# Mutating a minibinder against a Cro/CI family regulator

The target was a Cro/CI family transcriptional regulator from Neisseriales, or possibly one domain of it.

Target sequence: MNLFPEQIRIIVQAAGGPAVVADELRISYSAVTNWSVRKSIPAAYCPTLERLTNGAWRCEQMRPDVEWEVLRKQPGFSSVAQIPLGSGGLPDEER

Starting minibinder, 84 residues: SIRYFAARARDAKGNEVSFALAYDERRGRVTEAVANPAVPLERVRLSARDVTMRYDPRTETYRVEARPSASGLGLLPFEIPAKQ

Modelled complex:
Amino acid sequence: MNLFPEQIRIIVQAAGGPAVVADELRISYSAVTNWSVRKSIPAAYCPTLERLTNGAWRCEQMRPDVEWEVLRKQPGFSSVAQIPLGSGGLPDEER
Amino acid sequence: SIRYFAARARDAKGNEVSFALAYDERRGRVTEAVANPAVPLERVRLSARDVTMRYDPRTETYRVEARPSASGLGLLPFEIPAKQ
């Protein structure tokens, strides 16, 4: 874990708030607000948060444990559609 | 009302730092501030009391400053657009 819970909450607010983020990701509001409780932002959602913060918060800062250089080579990296190919559920979380 | 901002800036050593800020427009004060420097030297907890944001209506930007003694980041002043 490389972010404190308060950092996660305020990053989500800067991205437009939990409702905007949940809508962009097509997940529940509570799933977004639970990231602070879990002390982690799911890796699959980091590209969307990077886009929603206009590049101010990068995937590498939110999940430094992930090899983002490999993922950034894929077409449409900054869209939600790029990550749903981890089908059958997200890599490290419940929905 | 509280406005939220995200920005990237550089510290005095040239390293990139990401910010998220909560700004109380009524009081003209930062109420929450977080920073995540790209360099893994140390984690610095940024206090909202050490950060100021001043609006310039001519340029439509906020000038952001952090107190050197309390921030630990060695930040130079920077500007962020009021529209994000």
């Amino acid at each position: 874990m490389n972010l404190f819970p308060e950092q996660i909450r305020i990053i989500v607010q800067a991205a437009g708030g939990p409702a905007v983020v949940a809508d962009e990701l097509r997940i529940s509001y509570s799933a977004v607000t639970n990231w602070s409780v879990r002390k982690s932002i799911p890796a699959a959602y980091c590209p969307t948060l990077e886009r929603l913060t206009n590049g101010a918060w990068r995937c590498e800062q939110m999940r430094p444990d992930v090899e983002w250089e490999v993922l950034r080579k894929q077409p449409g990296f900054s869209s939600v559609a790029q990550i749903p190919l981890g089908s059958g559920g997200l890599p490290d979380e419940e929905r | 009302s509280i406005r939220y901002f995200a920005a990237r800036a550089r510290d005095a050593k040239g390293n990139e730092v990401s910010f998220a800020l909560a700004y109380d427009e009524r009081r003209g004060r930062v109420t929450e501030a977080v920073a995540n420097p790209a360099v893994p030297l140390e984690r610095v907890r940024l206090s909202a009391r050490d950060v100021t944001m001043r609006y310039d209506p001519r340029t439509e930007t906020y000038r952001v400053e952090a107190r050197p003694s309390a921030s630990g980041l060695g930040l130079l002043p920077f500007e962020i657009p009021a529209k994000q």

The site joined two stretches of the target. One supplied loop residues N2, L3 and F4 and a helical face including E6, Q7 and I10. The other ran from T53 to P64, with A56, W57 and R58 in a loop and Q61 in a helix. The binder met this surface mainly with its first three strands.

All structures and outcomes here came from prediction, and none was measured. Each trial mutated the best design so far, the incumbent, and was compared with it.

## Trial 1: R8L and V34I

Together, R8L and V34I ranked far worse than the starting design. The binder's R8, on strand 1, had rested against target A56 and R58, while V34, on strand 3, met target Q7, I10 and W57. The variant could not be placed reliably on the target, and the cost could not be divided between its mutations.

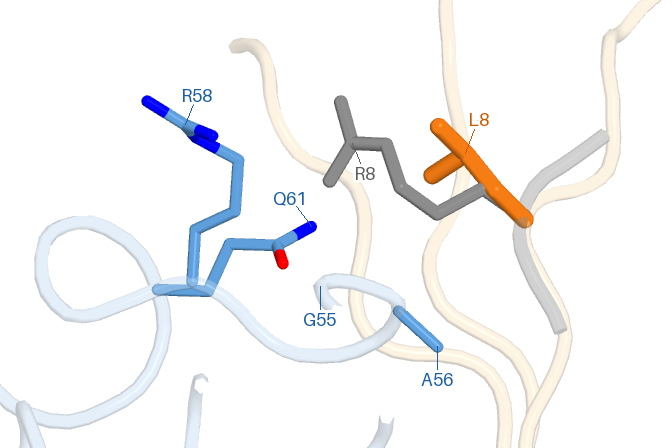
R8L overlaid on the earlier pose, with the old side chain gray, the new one orange and target G55, A56, R58 and Q61 blue. In every panel, a dashed line is a polar contact in that particular model; the discussion ignores those that don't recur across predictions.

## Trial 2: R8Y

R8Y alone came out far behind in the prediction. Arginine had sat close to the like charge of target R58, so removing it might have relieved repulsion, yet tyrosine left the binding mode uncertain. With the leucine variant also behind, a flexible, polar side chain may have suited this spot better than a hydrophobic one.

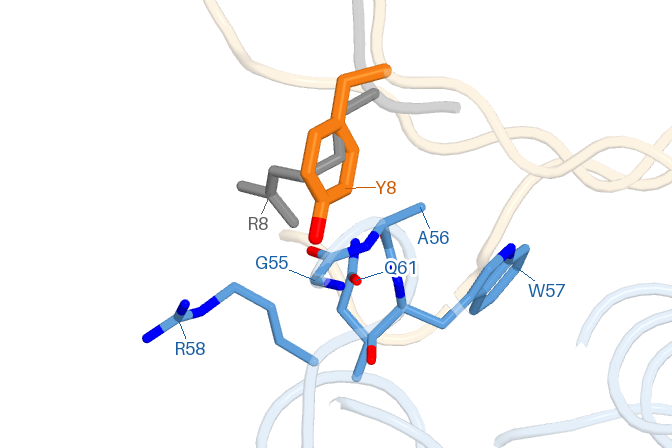
R8Y on the earlier pose, near target A56, W57, R58 and Q61.

## Trial 3: A20L and N36I

Predicted affinity was far lower with A20L and N36I. The binder's A20, on strand 2, had nestled against target I10 and W57. Its N36, on strand 3, had touched W57 and hydrogen-bonded with target Q61. No dependable complex emerged. Leucine may have been too large for the space, and isoleucine lacked asparagine's polar amide, but neither was tested alone.

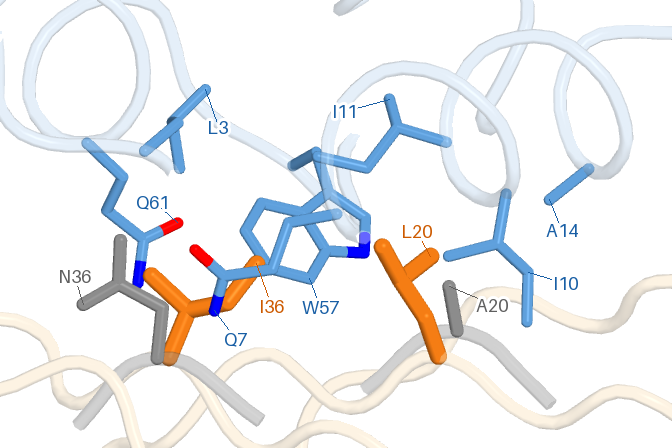
A20L and N36I on the earlier pose, among target Q7, I10, W57 and Q61.

## Trial 4: E32W

E32W scored far below the incumbent. The binder's glutamate, on strand 3, had formed a salt bridge with target R9. The variant had no convincing placement, so lost charge and the bulk of the indole both remained possible causes.

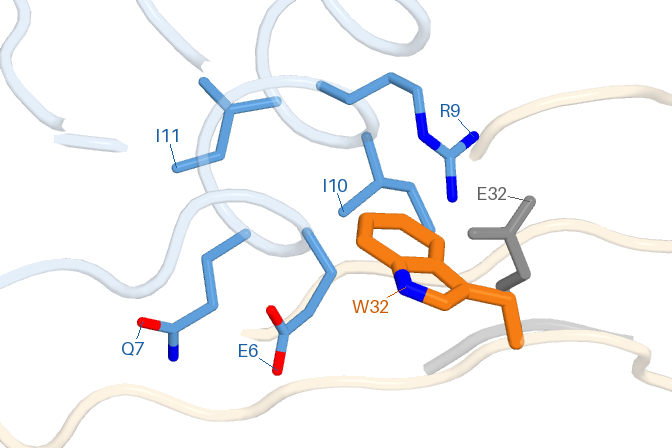
E32W superposed on the earlier pose, beside target E6, R9 and I10.

## Trial 5: R43K

The conservative mutation R43K ranked worse. Arginine had reached from a binder loop to lie against target F4, whereas with lysine the docking was uncertain. Positive charge alone was apparently insufficient, perhaps because a flat guanidinium group suits an aromatic neighbour better than an amine does.

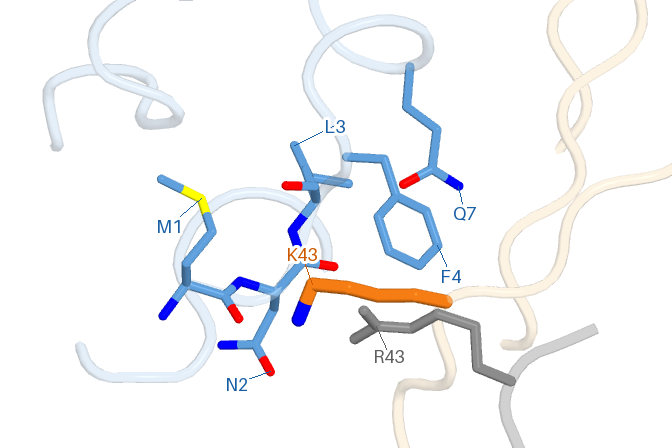
R43K on the earlier pose, with target N2, L3, F4 and Q7.

## Trial 6: A22M

A22M fell far behind in the prediction, leaving the starting design as the incumbent. This strand 2 alanine had only grazed target I10, and a longer side chain might have closed the gap. The model instead lost its well-defined arrangement, suggesting too little room for methionine.

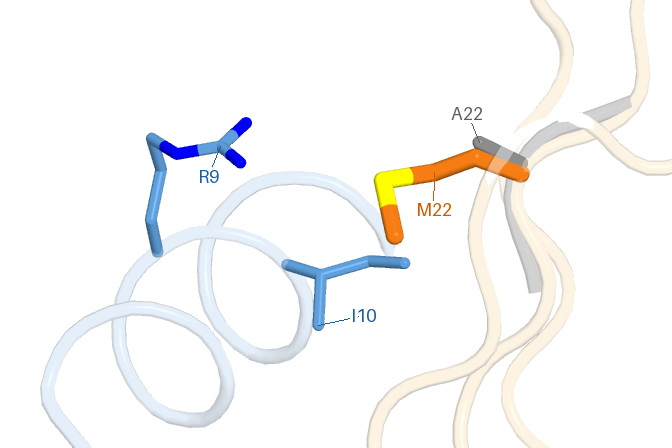
A22M laid over the earlier pose, next to target R9 and I10.

## Trial 7: F19M

F19M scored above the starting design and became the incumbent. This strand 2 position hydrogen-bonded to target W57 through its backbone both before and after the mutation. Elsewhere, binder L41 gained contact with target P64. A small adjustment of the sheet was possible, but the contacts at position 19 did not explain the gain.

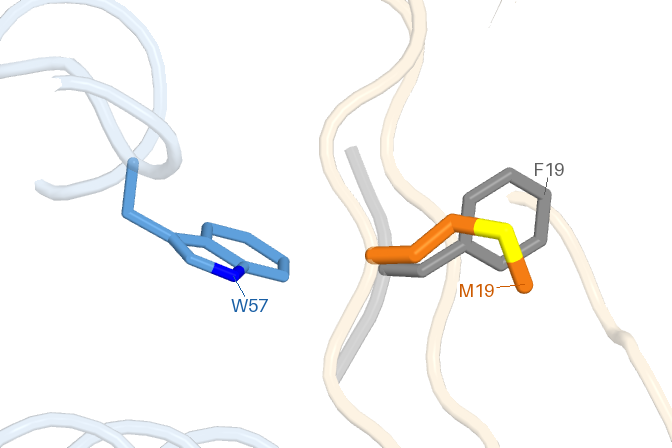
F19M alongside target W57.

## Trial 8: V34Y

With V34Y, predicted affinity was far higher, and the mutation was carried forward with F19M. Valine had touched target Q7, I10 and W57. Tyrosine kept Q7 and I10 but exchanged W57 for F4. Binder R43 also settled against target N2 and L3 and hydrogen-bonded to the L3 backbone, while binder L41 lost target P64. The ring probably helped by spanning the surface between F4 and I10, seating the binder closer to the target's N-terminus.

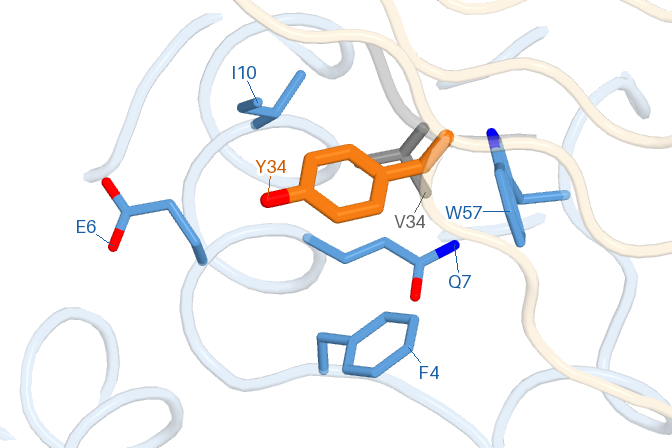
V34Y among target F4, E6, Q7, I10 and W57.

## Trial 9: S47P

S47P ranked about level with the incumbent and was not kept. Neither serine nor proline made a lasting contact with the target from this binder loop, which seemed to tolerate a stiffer backbone without benefiting from it.

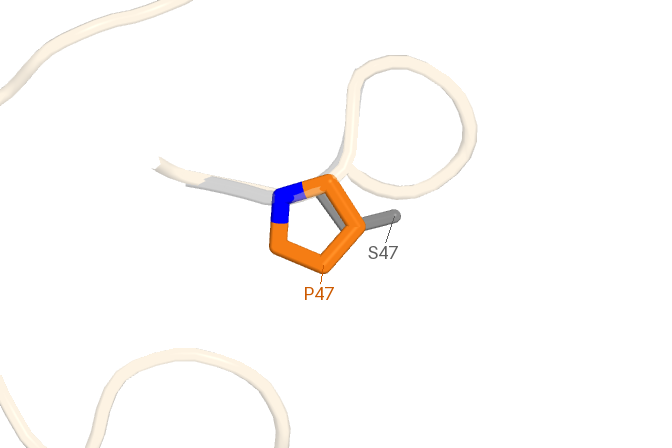
S47P, with no target residue near enough to draw.

## Trial 10: E32V

The prediction put E32V far behind. In the incumbent, the glutamate had paired with target R9 and leaned on I10, although it also lay near the negative charge of E6. Valine removed that possible repulsion but gave no trustworthy complex. Since small and large hydrophobic replacements had both fared badly, loss of the carboxylate looked a likelier cause than bulk alone.

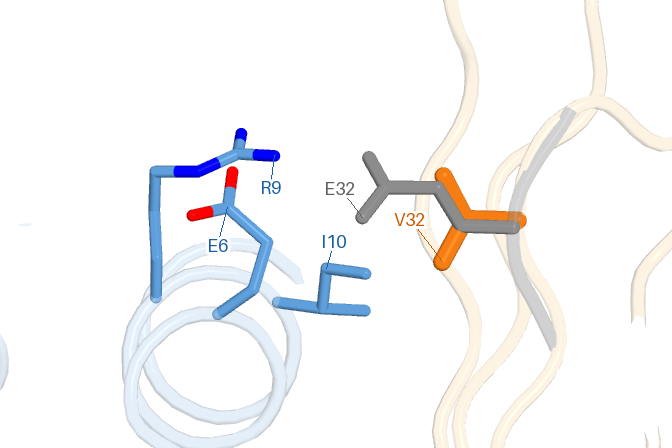
E32V on the earlier pose, facing target E6, R9 and I10.

## Trial 11: Y34Q

Y34Q ranked far worse than the incumbent. Glutamine still met target Q7 and I10 but no longer touched F4. Other contacts went too: binder N36 lost its hydrogen bond to target Q7, binder L41 left target Q61, and binder R43 left target N2. This supported the idea that the aromatic ring against F4 helped organize the surrounding interface.

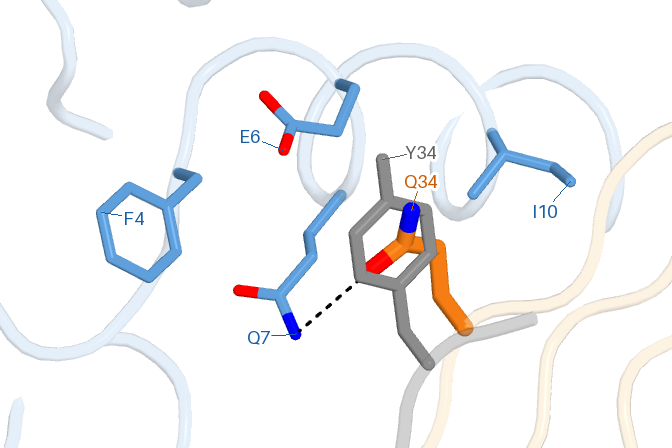
Y34Q with target F4, E6, Q7 and I10.

## Trial 12: E32L and N36Q

Combining E32L with N36Q gave a far lower predicted affinity. Leucine removed the carboxylate that had paired with target R9. Glutamine lengthened a residue that by now hydrogen-bonded to target Q7 and the N2 backbone, lay against W57, and bonded through its own backbone to Q61. The extra methylene may have displaced the amide, but the pose was unresolved, and earlier trials suggested that losing E32 could have been enough.

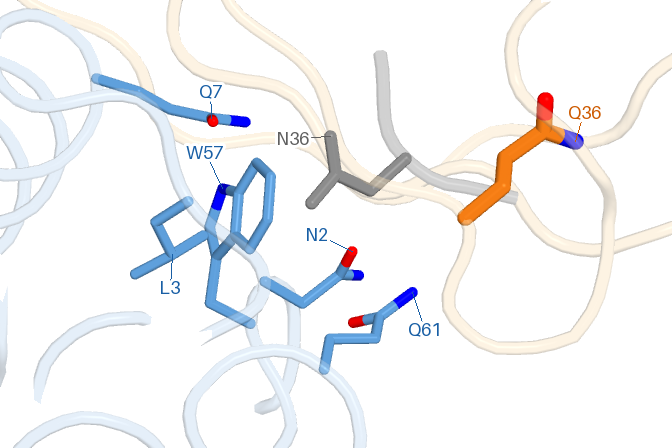
N36Q overlaid on the earlier pose, near target N2, Q7, W57 and Q61.

## Trial 13: A7I and A38L

The pair A7I and A38L scored far below the incumbent. On binder strand 1, A7 had just brushed target A56, and isoleucine only skimmed A56 and W57. In a binder loop, L38 turned a marginal contact with target Q61 into packing against R58 and Q61. Meanwhile binder Y4 lost target A14, and binder L41 lost Q61. The added bulk may have shifted existing contacts, though neither mutation could be singled out.

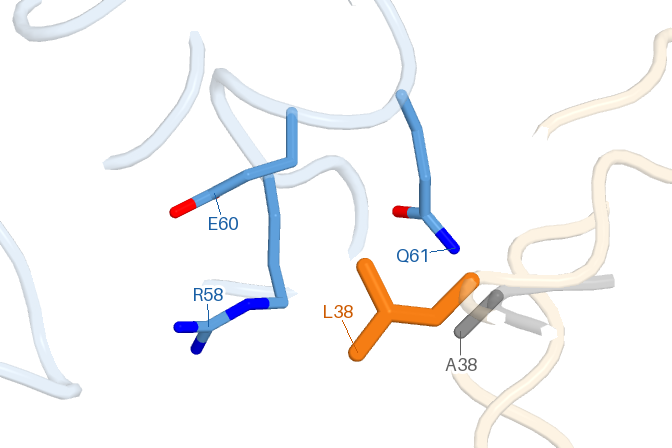
A38L beside target R58, E60 and Q61.

## Trial 14: R43V

R43V came out behind in the prediction. Valine retained contact with target N2, L3 and F4, but the hydrogen bond to the L3 backbone disappeared. Binder Y34 and L41 gained target E6 and P64, respectively, while binder Y4 lost target A14. Taken with the lysine result, this hinted that position 43 benefited from a planar, hydrogen-bonding group.

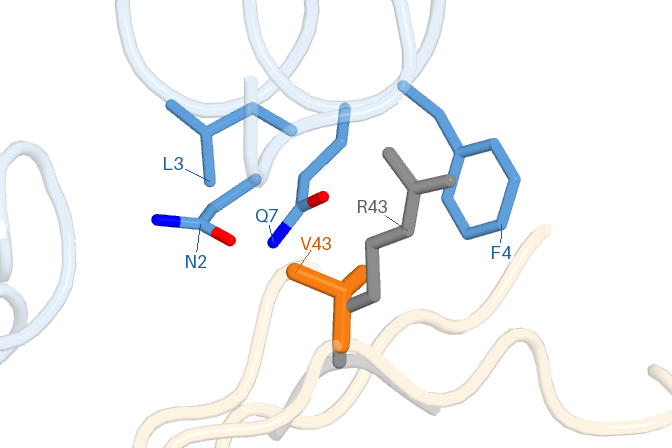
R43V with target N2, L3, F4 and Q7.

## Trial 15: N36E

On its own, N36E ranked far worse. Asparagine had fitted among target N2, Q7, W57 and Q61, and the glutamate variant could not be docked with any certainty. Glutamate's longer, charged side chain cannot donate a hydrogen bond, which plausibly made it a poor match for this largely neutral pocket.

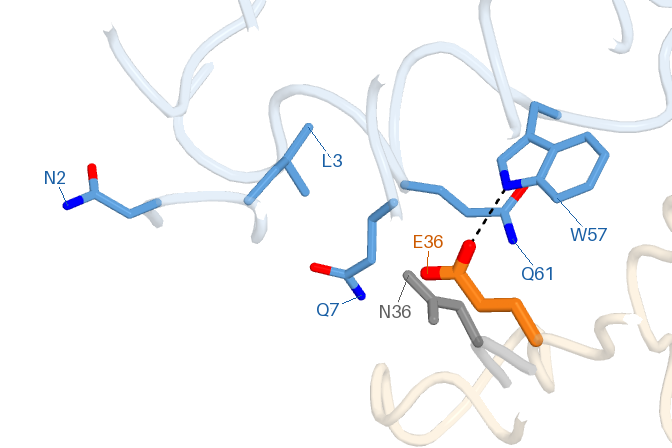
N36E on the earlier pose, surrounded by target N2, L3, Q7, W57 and Q61.

## Trial 16: P40T and R43N

P40T with R43N came out ahead in the prediction, and both were kept. Binder loop position 40 made no persistent target contact as either residue. N43 stayed against target F4, gave up L3, and hydrogen-bonded to Q7 and the N2 backbone.

Elsewhere, binder A22, Y34 and N36 gained packing against target I10, E6 and Q61, respectively. Binder Y4 lost target A14, N36 lost its hydrogen bond to Q7, and E32 lost its salt bridge with target R9, so that bridge was apparently dispensable here. The short, planar amide of N43 offered a plausible explanation for the gain, but removing proline could also have reshaped the loop, and no variant separated the two.

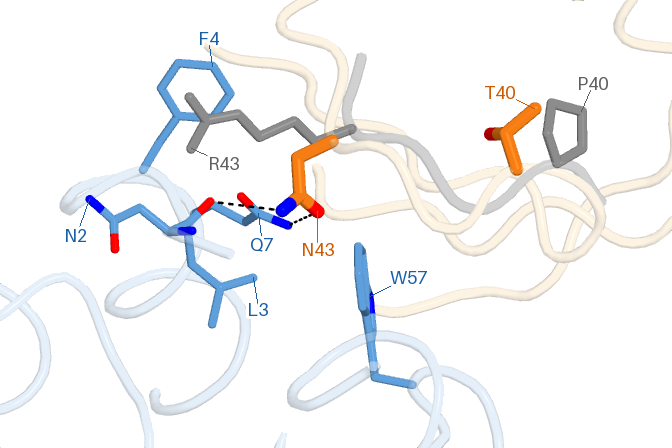
R43N and P40T, with target N2, L3, F4, Q7 and W57.

## The design with F19M, V34Y, P40T and R43N

The best design overall carried these four mutations. It ranked far better than the start, and its interface was predicted with confidence.

Final sequence: SIRYFAARARDAKGNEVSMALAYDERRGRVTEAYANPAVTLENVRLSARDVTMRYDPRTETYRVEARPSASGLGLLPFEIPAKQ

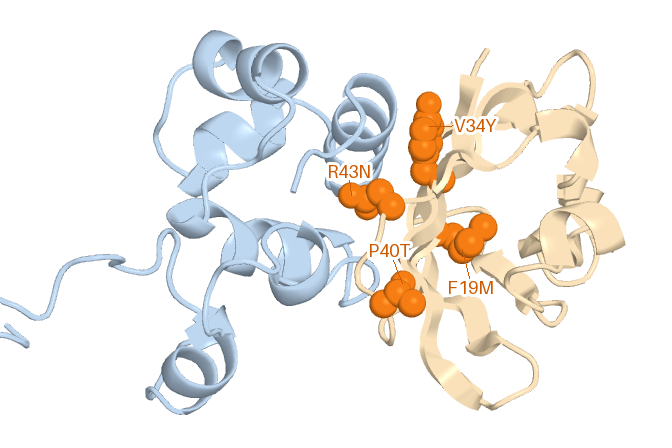
The whole final complex, with the target pale blue, the binder pale orange and the side chains that differ from the start as orange spheres.

## What this target wants from a binder

The predictions favored a sheet covering the target's F4, I10 and W57, with hydrogen bonds around that hydrophobic patch. The clearest preference was for tyrosine at binder position 34, reaching both F4 and I10. Small residues appeared to suit positions 20 and 22, opposite I10, although only 22 was tested alone. Methionine was preferred to phenylalanine at 19, where the contact ran through the backbone.

Among the binder's polar positions, the predictions favored asparagine at 36, against target W57 and Q61, and a planar hydrogen-bonding group at 43, best as asparagine accompanied by T40. They also favored keeping binder R8 and E32, despite the like charges nearby.

The changes to avoid, by these predictions, were hydrophobic replacements at 8 or 32, extra bulk at 22, glutamate at 36, lysine or valine at 43, and loss of the ring at 34.